User: How can a nanobody grip a mostly helical surface where greasy side chains lie among acidic ones? The target is a carrier domain-containing protein from Roseobacteraceae.

Target: MCIQKIKSITADILFLDDPAEIEDAKPFEDIGFTSIDFIDLCYELQQQIDPRIKPEELWPVNHFSTDPTLFADGKWTKTGWSRVQTALDIEADDPLPPQQLTRYWTPAFCAKQVEAVIGG

Starting nanobody: QVQLAESGGGLVQAGGSLRLSCAASGRTENVFINGWFRQAPGKERDFVAGILLKSGKTYYADSVKGRFTITRDNYKNTLYLQMDSLKPEDTAVYYCKGYEALGLPPDFREVWGQGTLVTVSS

Computed backbone of the complex, before any changes:
């Protein structure tokens, strides 16, 4: 039940009383998260779930984009896009730049990443 | 290049008090300092206290709760740790921790201070 705790933390960050207002598939950017809110989310996950949780565990796309075999000249390579598609569960769409992938950073995705950390 | 620096450490008798400060240097507008950790000799680095940037909610390790107080001066972007009723087991190098948010989407990097030694004598 990582998703329920993540929704509770998200609601607290946004000063909402009811975690049910947080939709599992709605991007954090669409509910108004700023850089400060993401930092506080990561911090709360470390405190309330597991101190091993780090930003790169929660959003791996930034890490992928630093590897020239995956991302070069402002574009995903074929291998890079395949890695992104696997990580984000994206079906056969045209490649998207990293700035447009944050729409996949949802409470449900966050729960998946957190569970991977604690299950590892 | 962002660097965090702790100050205020030193030698103090048991029962005494110290106040630690942590500030960032360099490009600081995307740096957010929000936690204190400590490392005793031969031990792993342990959480001491933390503060949420938006709400100001605080967290304390059980071993320091009621004795230590974390505060943050948003204007100066400075983090403080008031340590009262110090015990010999509080002896450690104390580190501040923060995050640097770079890029779009934000690439959150942990940033650590170099540490300041606190020694509590019996």
């Amino acid at each position: 039940m990582c998703i329920q705790k993540i929704k509770s933390i998200t609601a607290d960050i946004l000063f909402l009383d009811d975690p049910a207002e947080i939709e599992d598939a709605k991007p954090f950017e669409d509910i108004g998260f700023t850089s400060i809110d993401f930092i506080d989310l990561c911090y709360e996950l470390q405190q309330q779930i597991d101190p091993r949780i780090k930003p790169e565990e929660l959003w791996p796309v930034n890490h992928f984009s630093t590897d020239p075999t995956l991302f070069a000249d402002g574009k995903w390579t074929k291998t890079g896009w395949s890695r992104v598609q696997t990580a984000l569960d994206i079906e056969a769409d045209d490649p998207l730049p990293p700035q447009q992938l944050t729409r996949y950073w949802t409470p449900a995705f966050c729960a998946k990443q957190v569970e991977a950390v604690i299950g590892g | 290049q962002v660097q965090l620096a702790e100050s205020g450490g030193g030698l103090v008798q048991a029962g005494g008090s110290l106040r630690l400060s942590c500030a960032a240097s360099g490009r600081t507008e995307n740096v957010f300092i929000n936690g204190w950790f400590r490392q005793a000799p031969g031990k792993e680095r342990d959480f001491v206290a933390g503060i949420l940037l938006k709400s100001g909610k605080t967290y304390y390790a059980d071993s320091v709760k009621g004795r230590f107080t974390i505060t943050r001066d948003n204007y100066k972007n400075t983090l403080y740790l008031q340590m009262d009723s110090l015990k010999p087991e509080d002896t450690a190098v104390y580190y501040c921790k923060g995050y640097e948010a770079l890029g779009l989407p934000p690439d959150f990097r942990e940033v650590w201070g170099q540490g300041t030694l606190v020694t509590v004598s019996s």

Advisor: It has to cover hydrophobic groups while leaving charged ones a partner or access to water. Initially, the binder's CDR2 loop meets target Ile36, Asp37, Asp40, Tyr43 and Glu44, while CDR3 reaches target Phe38, Ile39, Pro55 and Asn62. Numbering is sequential along each chain, not an antibody scheme. All structures and outcomes here are computed predictions, not measurements.

User: What happens with binder Leu53 to Val and Pro106 to Lys?

Advisor: The predicted effect is neutral, so the start remains the working design. Lys106 keeps a backbone hydrogen bond to target Asn62 and adds packing on Phe38, Trp59 and Trp105, while the shorter Val53 loses target Ile39. These changes may cancel.

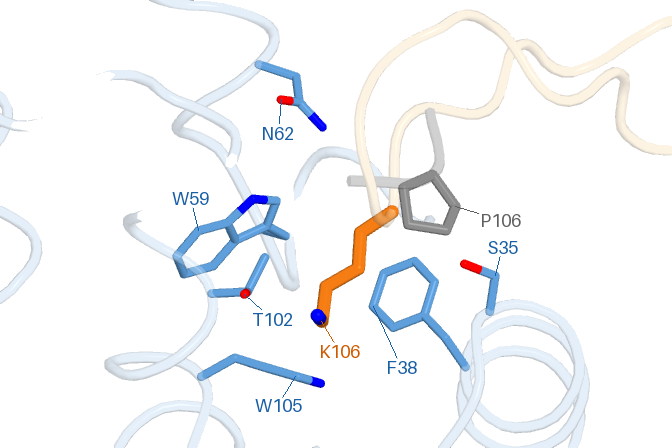
Pro106 to Lys near target Phe38, Trp59 and Trp105, with the old side chain gray, the new one orange and target residues blue. In every panel, a dashed line is a polar contact in that particular model; the text counts only contacts that most of the models share.

User: What about Gly50 to Tyr, Leu52 to Ile and Pro105 to Gly?

Advisor: This variant is a predicted loss. Tyr50 packs against target Tyr43, Ile52 keeps leucine's partners, and Gly105 only grazes the target. Binder Tyr99 loses its hydrogen bond to target Gln46. Crowding at 50 or a floppier CDR3 could be responsible.

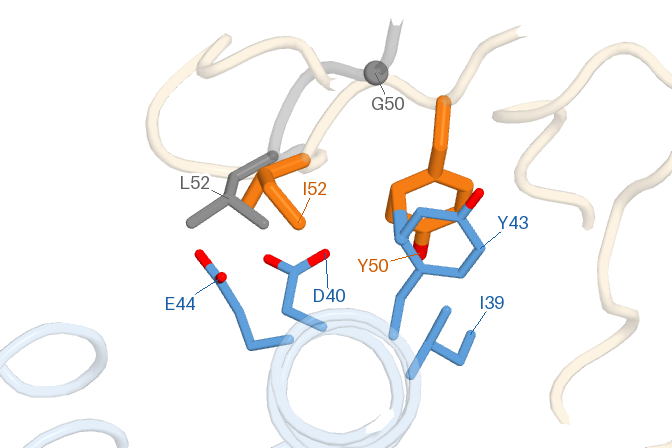
Leu52 to Ile and Gly50 to Tyr beside target Asp40, Tyr43 and Glu44.

User: And Gly50 to Val with Leu104 to Asn?

Advisor: Predicted affinity is essentially unchanged. Val50 rests on target Tyr43, and Asn104 gives up only a marginal contact with target Gln99. Binder Tyr99 trades its bond to Gln46 for packing on Tyr43.

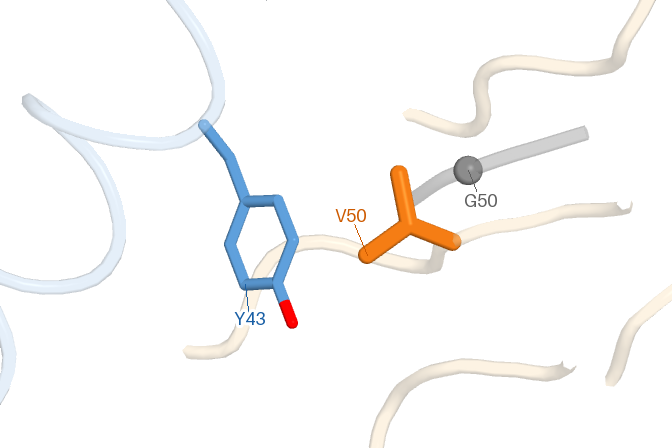
Gly50 to Val beside target Tyr43.

User: How do Leu53 to Phe and Ser55 to Pro fare?

Advisor: The pair is computed to be unfavorable. Phe53 retains target Ile36 and Ile39 and adds packing on Asp40, while position 55 has no lasting contact either way. The contacts don't explain the loss, though proline might strain CDR2.

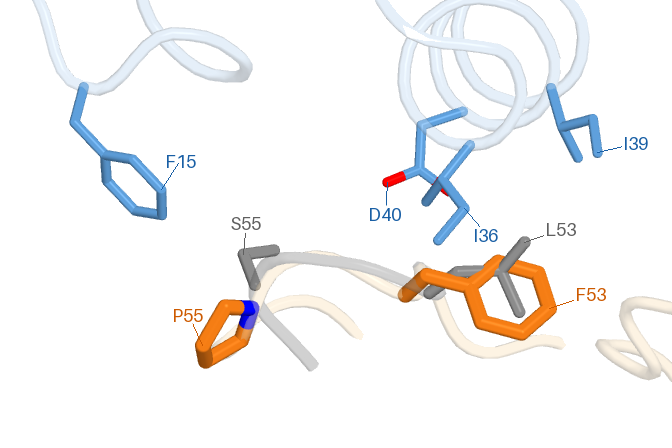
Leu53 to Phe and Ser55 to Pro, with target Ile36, Ile39 and Asp40.

User: What comes of Ala101 to Leu and Pro106 to Gly?

Advisor: They give a predicted gain, and this becomes the working design. Leu101 packs on target Ser35, which alanine hardly reached. Gly106 keeps the backbone bond to target Asn62 and adds one to Ser35, and binder Pro105 now bonds to Asn62 too. Glycine has the backbone NH and flexibility that proline lacks, which may help the loop settle.

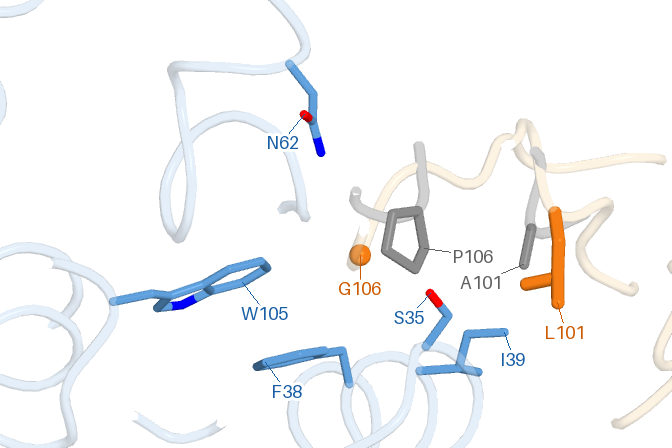
Pro106 to Gly and Ala101 to Leu near target Ser35 and Asn62.

User: And Phe32 to Leu with Phe108 to Val?

Advisor: The predicted effect is positive, and both edits are carried forward. Leu32 still covers target Ile36, and Val108 keeps Ile39 and Pro55 but releases Phe38. Target Tyr43 gains packing from binder Phe47 and a hydrogen bond from Gly50's backbone, so smaller side chains may let the binder seat differently.

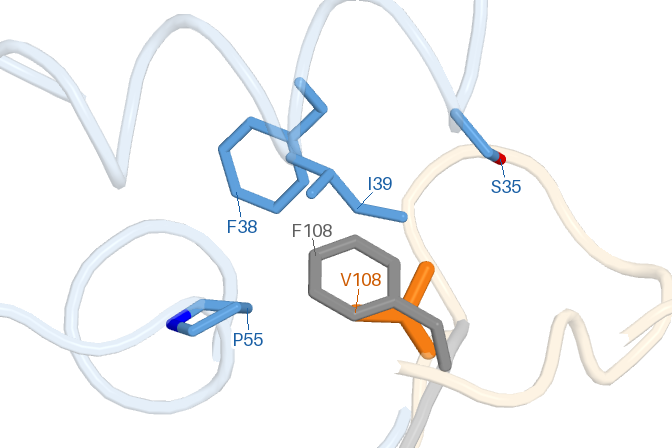
Phe108 to Val among target Phe38, Ile39 and Pro55.

User: What do Gly50 to Ala, Tyr59 to Phe and Leu104 to His do?

Advisor: They are expected to reduce affinity. Ala50 packs on target Tyr43 in place of the backbone bond, and Phe59, lacking a hydroxyl, loses the hydrogen bond to target Glu44. His104 gives up leucine's packing on target Asn62 and Gln99. Any of these could contribute.

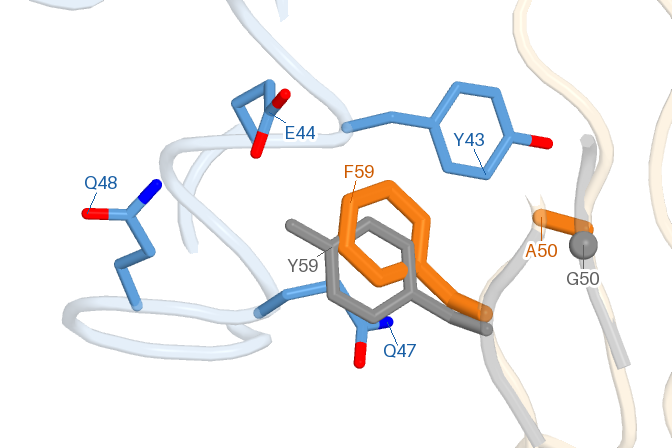
Tyr59 to Phe and Gly50 to Ala near target Tyr43, Glu44 and Gln47.

User: How about Leu53 to Phe with Asp107 to Ser?

Advisor: The result is a predicted loss. Phe53 again adds packing on target Asp40. Ser107 touches target Asn62 as aspartate did, but binder Pro105 loses its backbone bond there, so aspartate may help shape the loop.

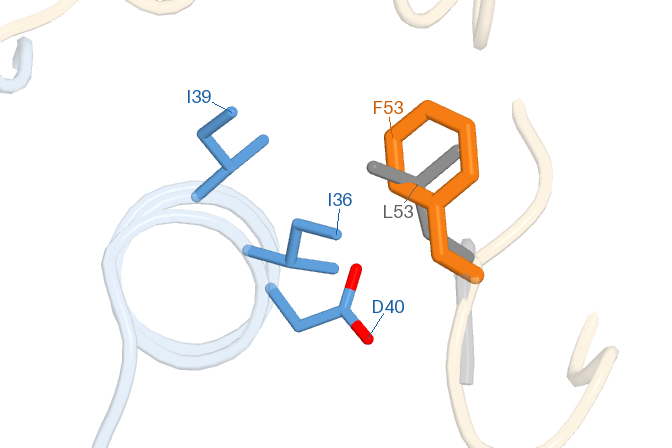
Leu53 to Phe against target Ile36, Ile39 and Asp40.

User: And Leu53 to Phe with Gly103 to Pro and Pro105 to Leu?

Advisor: This variant is computed to be favorable and becomes the working design. Leu105 keeps proline's contacts with target Asn62, Thr102 and Trp105 and extends to Glu29 and Thr34. Pro103, like glycine, makes no stable contact but may stiffen the loop. Phe53 adds the same Asp40 packing as in two losing variants, so the CDR3 edits are the likelier cause.

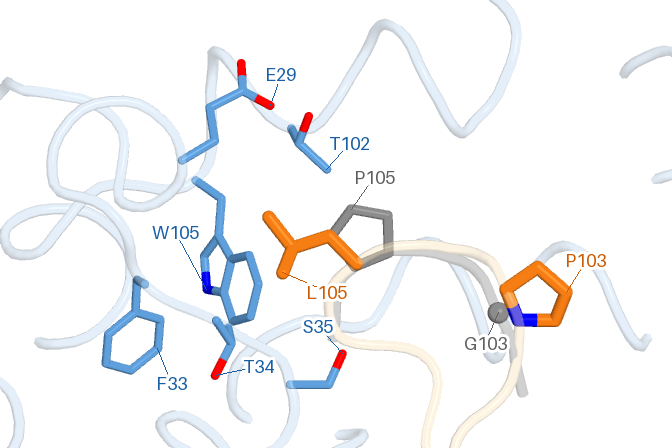
Pro105 to Leu and Gly103 to Pro, with target Glu29, Thr34, Thr102 and Trp105.

User: What follows from Asn34 to Met and Gly106 to Ser?

Advisor: A large predicted loss follows. Met34 packs on target Ile39, which asparagine only brushed, and Ser106 adds packing on target Phe38 and a hydrogen bond to Trp105. However, binder Phe47 loses Tyr43, and Phe53 stops packing on Ile39 and Asp40. Added bulk may shift the whole binder.

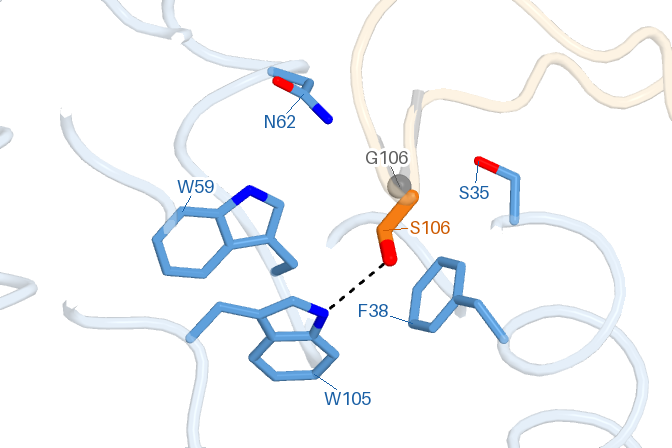
Gly106 to Ser near target Phe38, Asn62 and Trp105.

User: What about Gly50 to Glu and Gly106 to Thr?

Advisor: The predicted effect is strongly negative. Glu50 bonds to target Gln47 but forfeits the backbone bond to Tyr43 and brings negative charge toward an acidic helix. Thr106 adds contacts with target Phe38, Trp59 and Trp105, yet binder Leu105 loses its bond to Asn62. The new contacts seem to displace more useful ones.

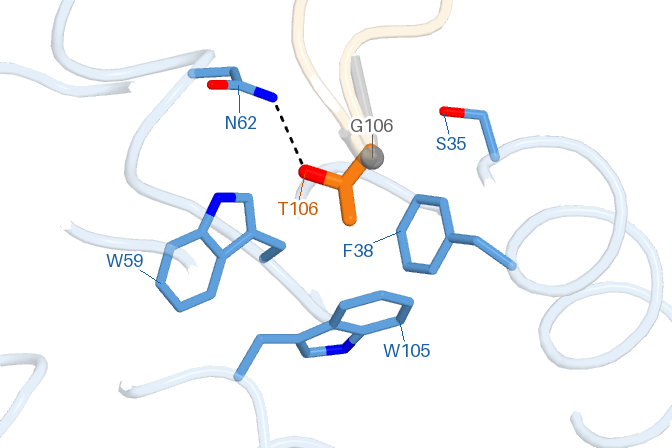
Gly106 to Thr near target Phe38, Trp59 and Asn62.

User: And Leu52 to Ile, Ser55 to Gly and Tyr59 to Asn?

Advisor: Predicted affinity holds about level, and the working design stays. Ile52 and Asn59 both lose target Glu44, but Asn59 hydrogen-bonds to target Tyr43, perhaps compensating. Position 55 still has no regular partner.

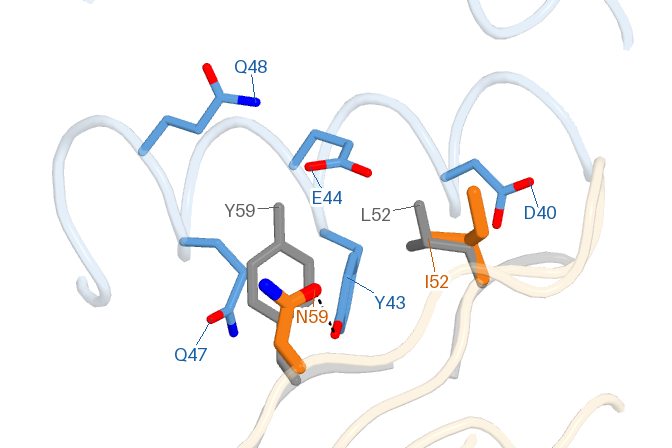
Tyr59 to Asn and Leu52 to Ile beside target Tyr43, Glu44 and Gln47.

User: How does Gly50 to Val fare with Asp107 to Gln?

Advisor: The combination is expected to reduce affinity. Gln107 still packs on target Asn62. Val50 replaces the backbone bond to target Tyr43 with packing, and binder Phe47 loses Tyr43 and Gln47. Valine appeared in a neutral variant before that bond formed, so it may cost more now, or removing Asp107 may be the problem.

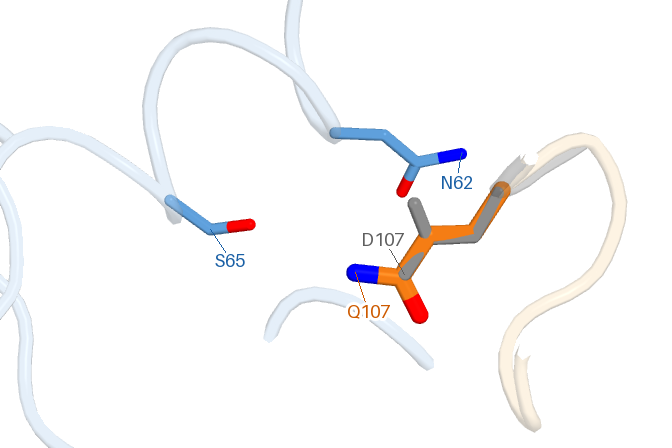
Asp107 to Gln near target Asn62 and Ser65.

User: What of Phe53 to Ile, Tyr99 to Lys and Asp107 to Arg?

Advisor: They are computed to be highly unfavorable, with no reliable binding arrangement to inspect. Phe53 and Tyr99 had both covered target Ile39, and Asp107 lay against target Asn62. Lysine would plausibly suit that greasy patch poorly, but the edits cannot be separated.

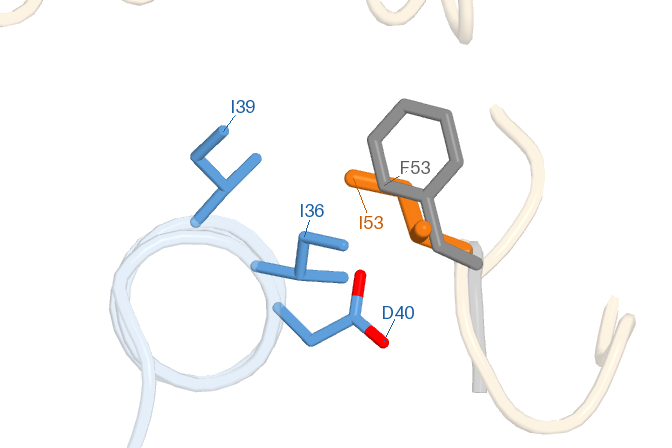
Phe53 to Ile near target Ile36, Ile39 and Asp40, with the variant laid onto the earlier design's pose.

User: And Lys54 to Gln with Gly106 to Arg?

Advisor: The predicted loss is large. Gln54 reduces the salt bridge with target Asp37 to a neutral hydrogen bond. Arg106 keeps glycine's backbone bonds and reaches target Thr102 and Trp105, but binder Leu101, Leu104 and Leu105 lose Ile36, Gln99 and Glu29, respectively. Weaker charge pairing and a displaced loop may both matter.

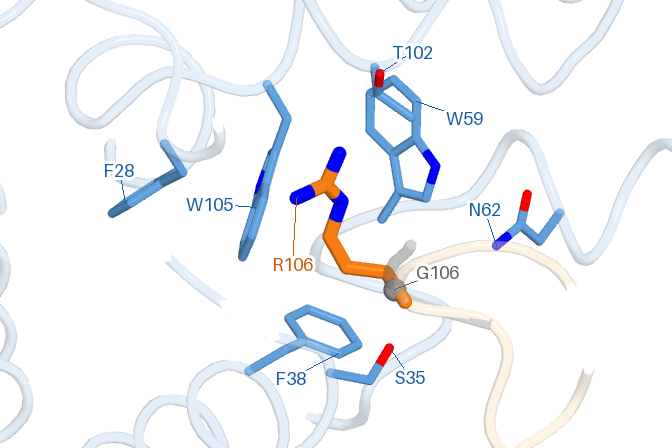
Gly106 to Arg near target Asn62, Thr102 and Trp105.

User: Which design is best overall, and what does this target want?

Advisor: The best carries Leu32, Phe53, Leu101, Pro103, Leu105, Gly106 and Val108. It shows a large predicted gain over the start, with a confidently modelled interface.

Final nanobody: QVQLAESGGGLVQAGGSLRLSCAASGRTENVLINGWFRQAPGKERDFVAGILFKSGKTYYADSVKGRFTITRDNYKNTLYLQMDSLKPEDTAVYYCKGYELLPLLGDVREVWGQGTLVTVSS

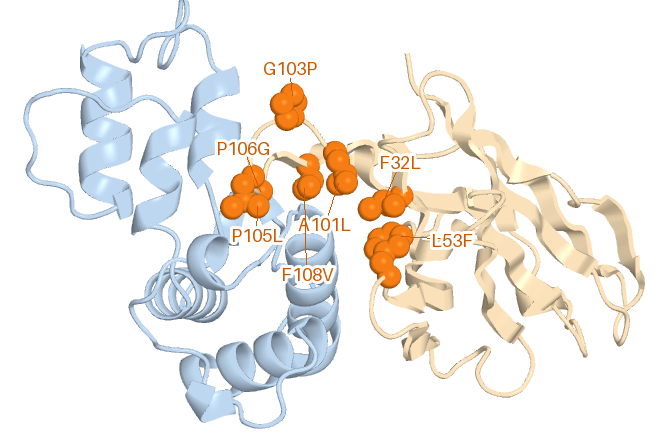
The final complex, with the target pale blue, the binder pale orange and side chains that differ from the start as orange spheres.

Edits came in groups, so preferences at single positions are inferences. The predictions favor hydrophobic binder residues at 32, 53, 99, 101 and 108 over target Ile36, Ile39 and Pro55, and Leu105 beside target Thr102 and Trp105. They favor binder Lys54 and Lys57 opposite target Asp37 and Glu44, with Phe47, Leu52 and a hydrogen-bonding side chain at 59 around target Tyr43.

They also favor binder Gly50 and Gly106, whose backbones bond to target Tyr43 and to Ser35 and Asn62, respectively. Lysine at 106 was tolerated in place of proline, but once those bonds were present, every variant replacing either glycine fared worse, as did every variant replacing Asp107. The predictions thus argue against removing that aspartate, putting charge on the hydrophobic patch, or adding bulk that gains local contacts at the expense of the surrounding fit.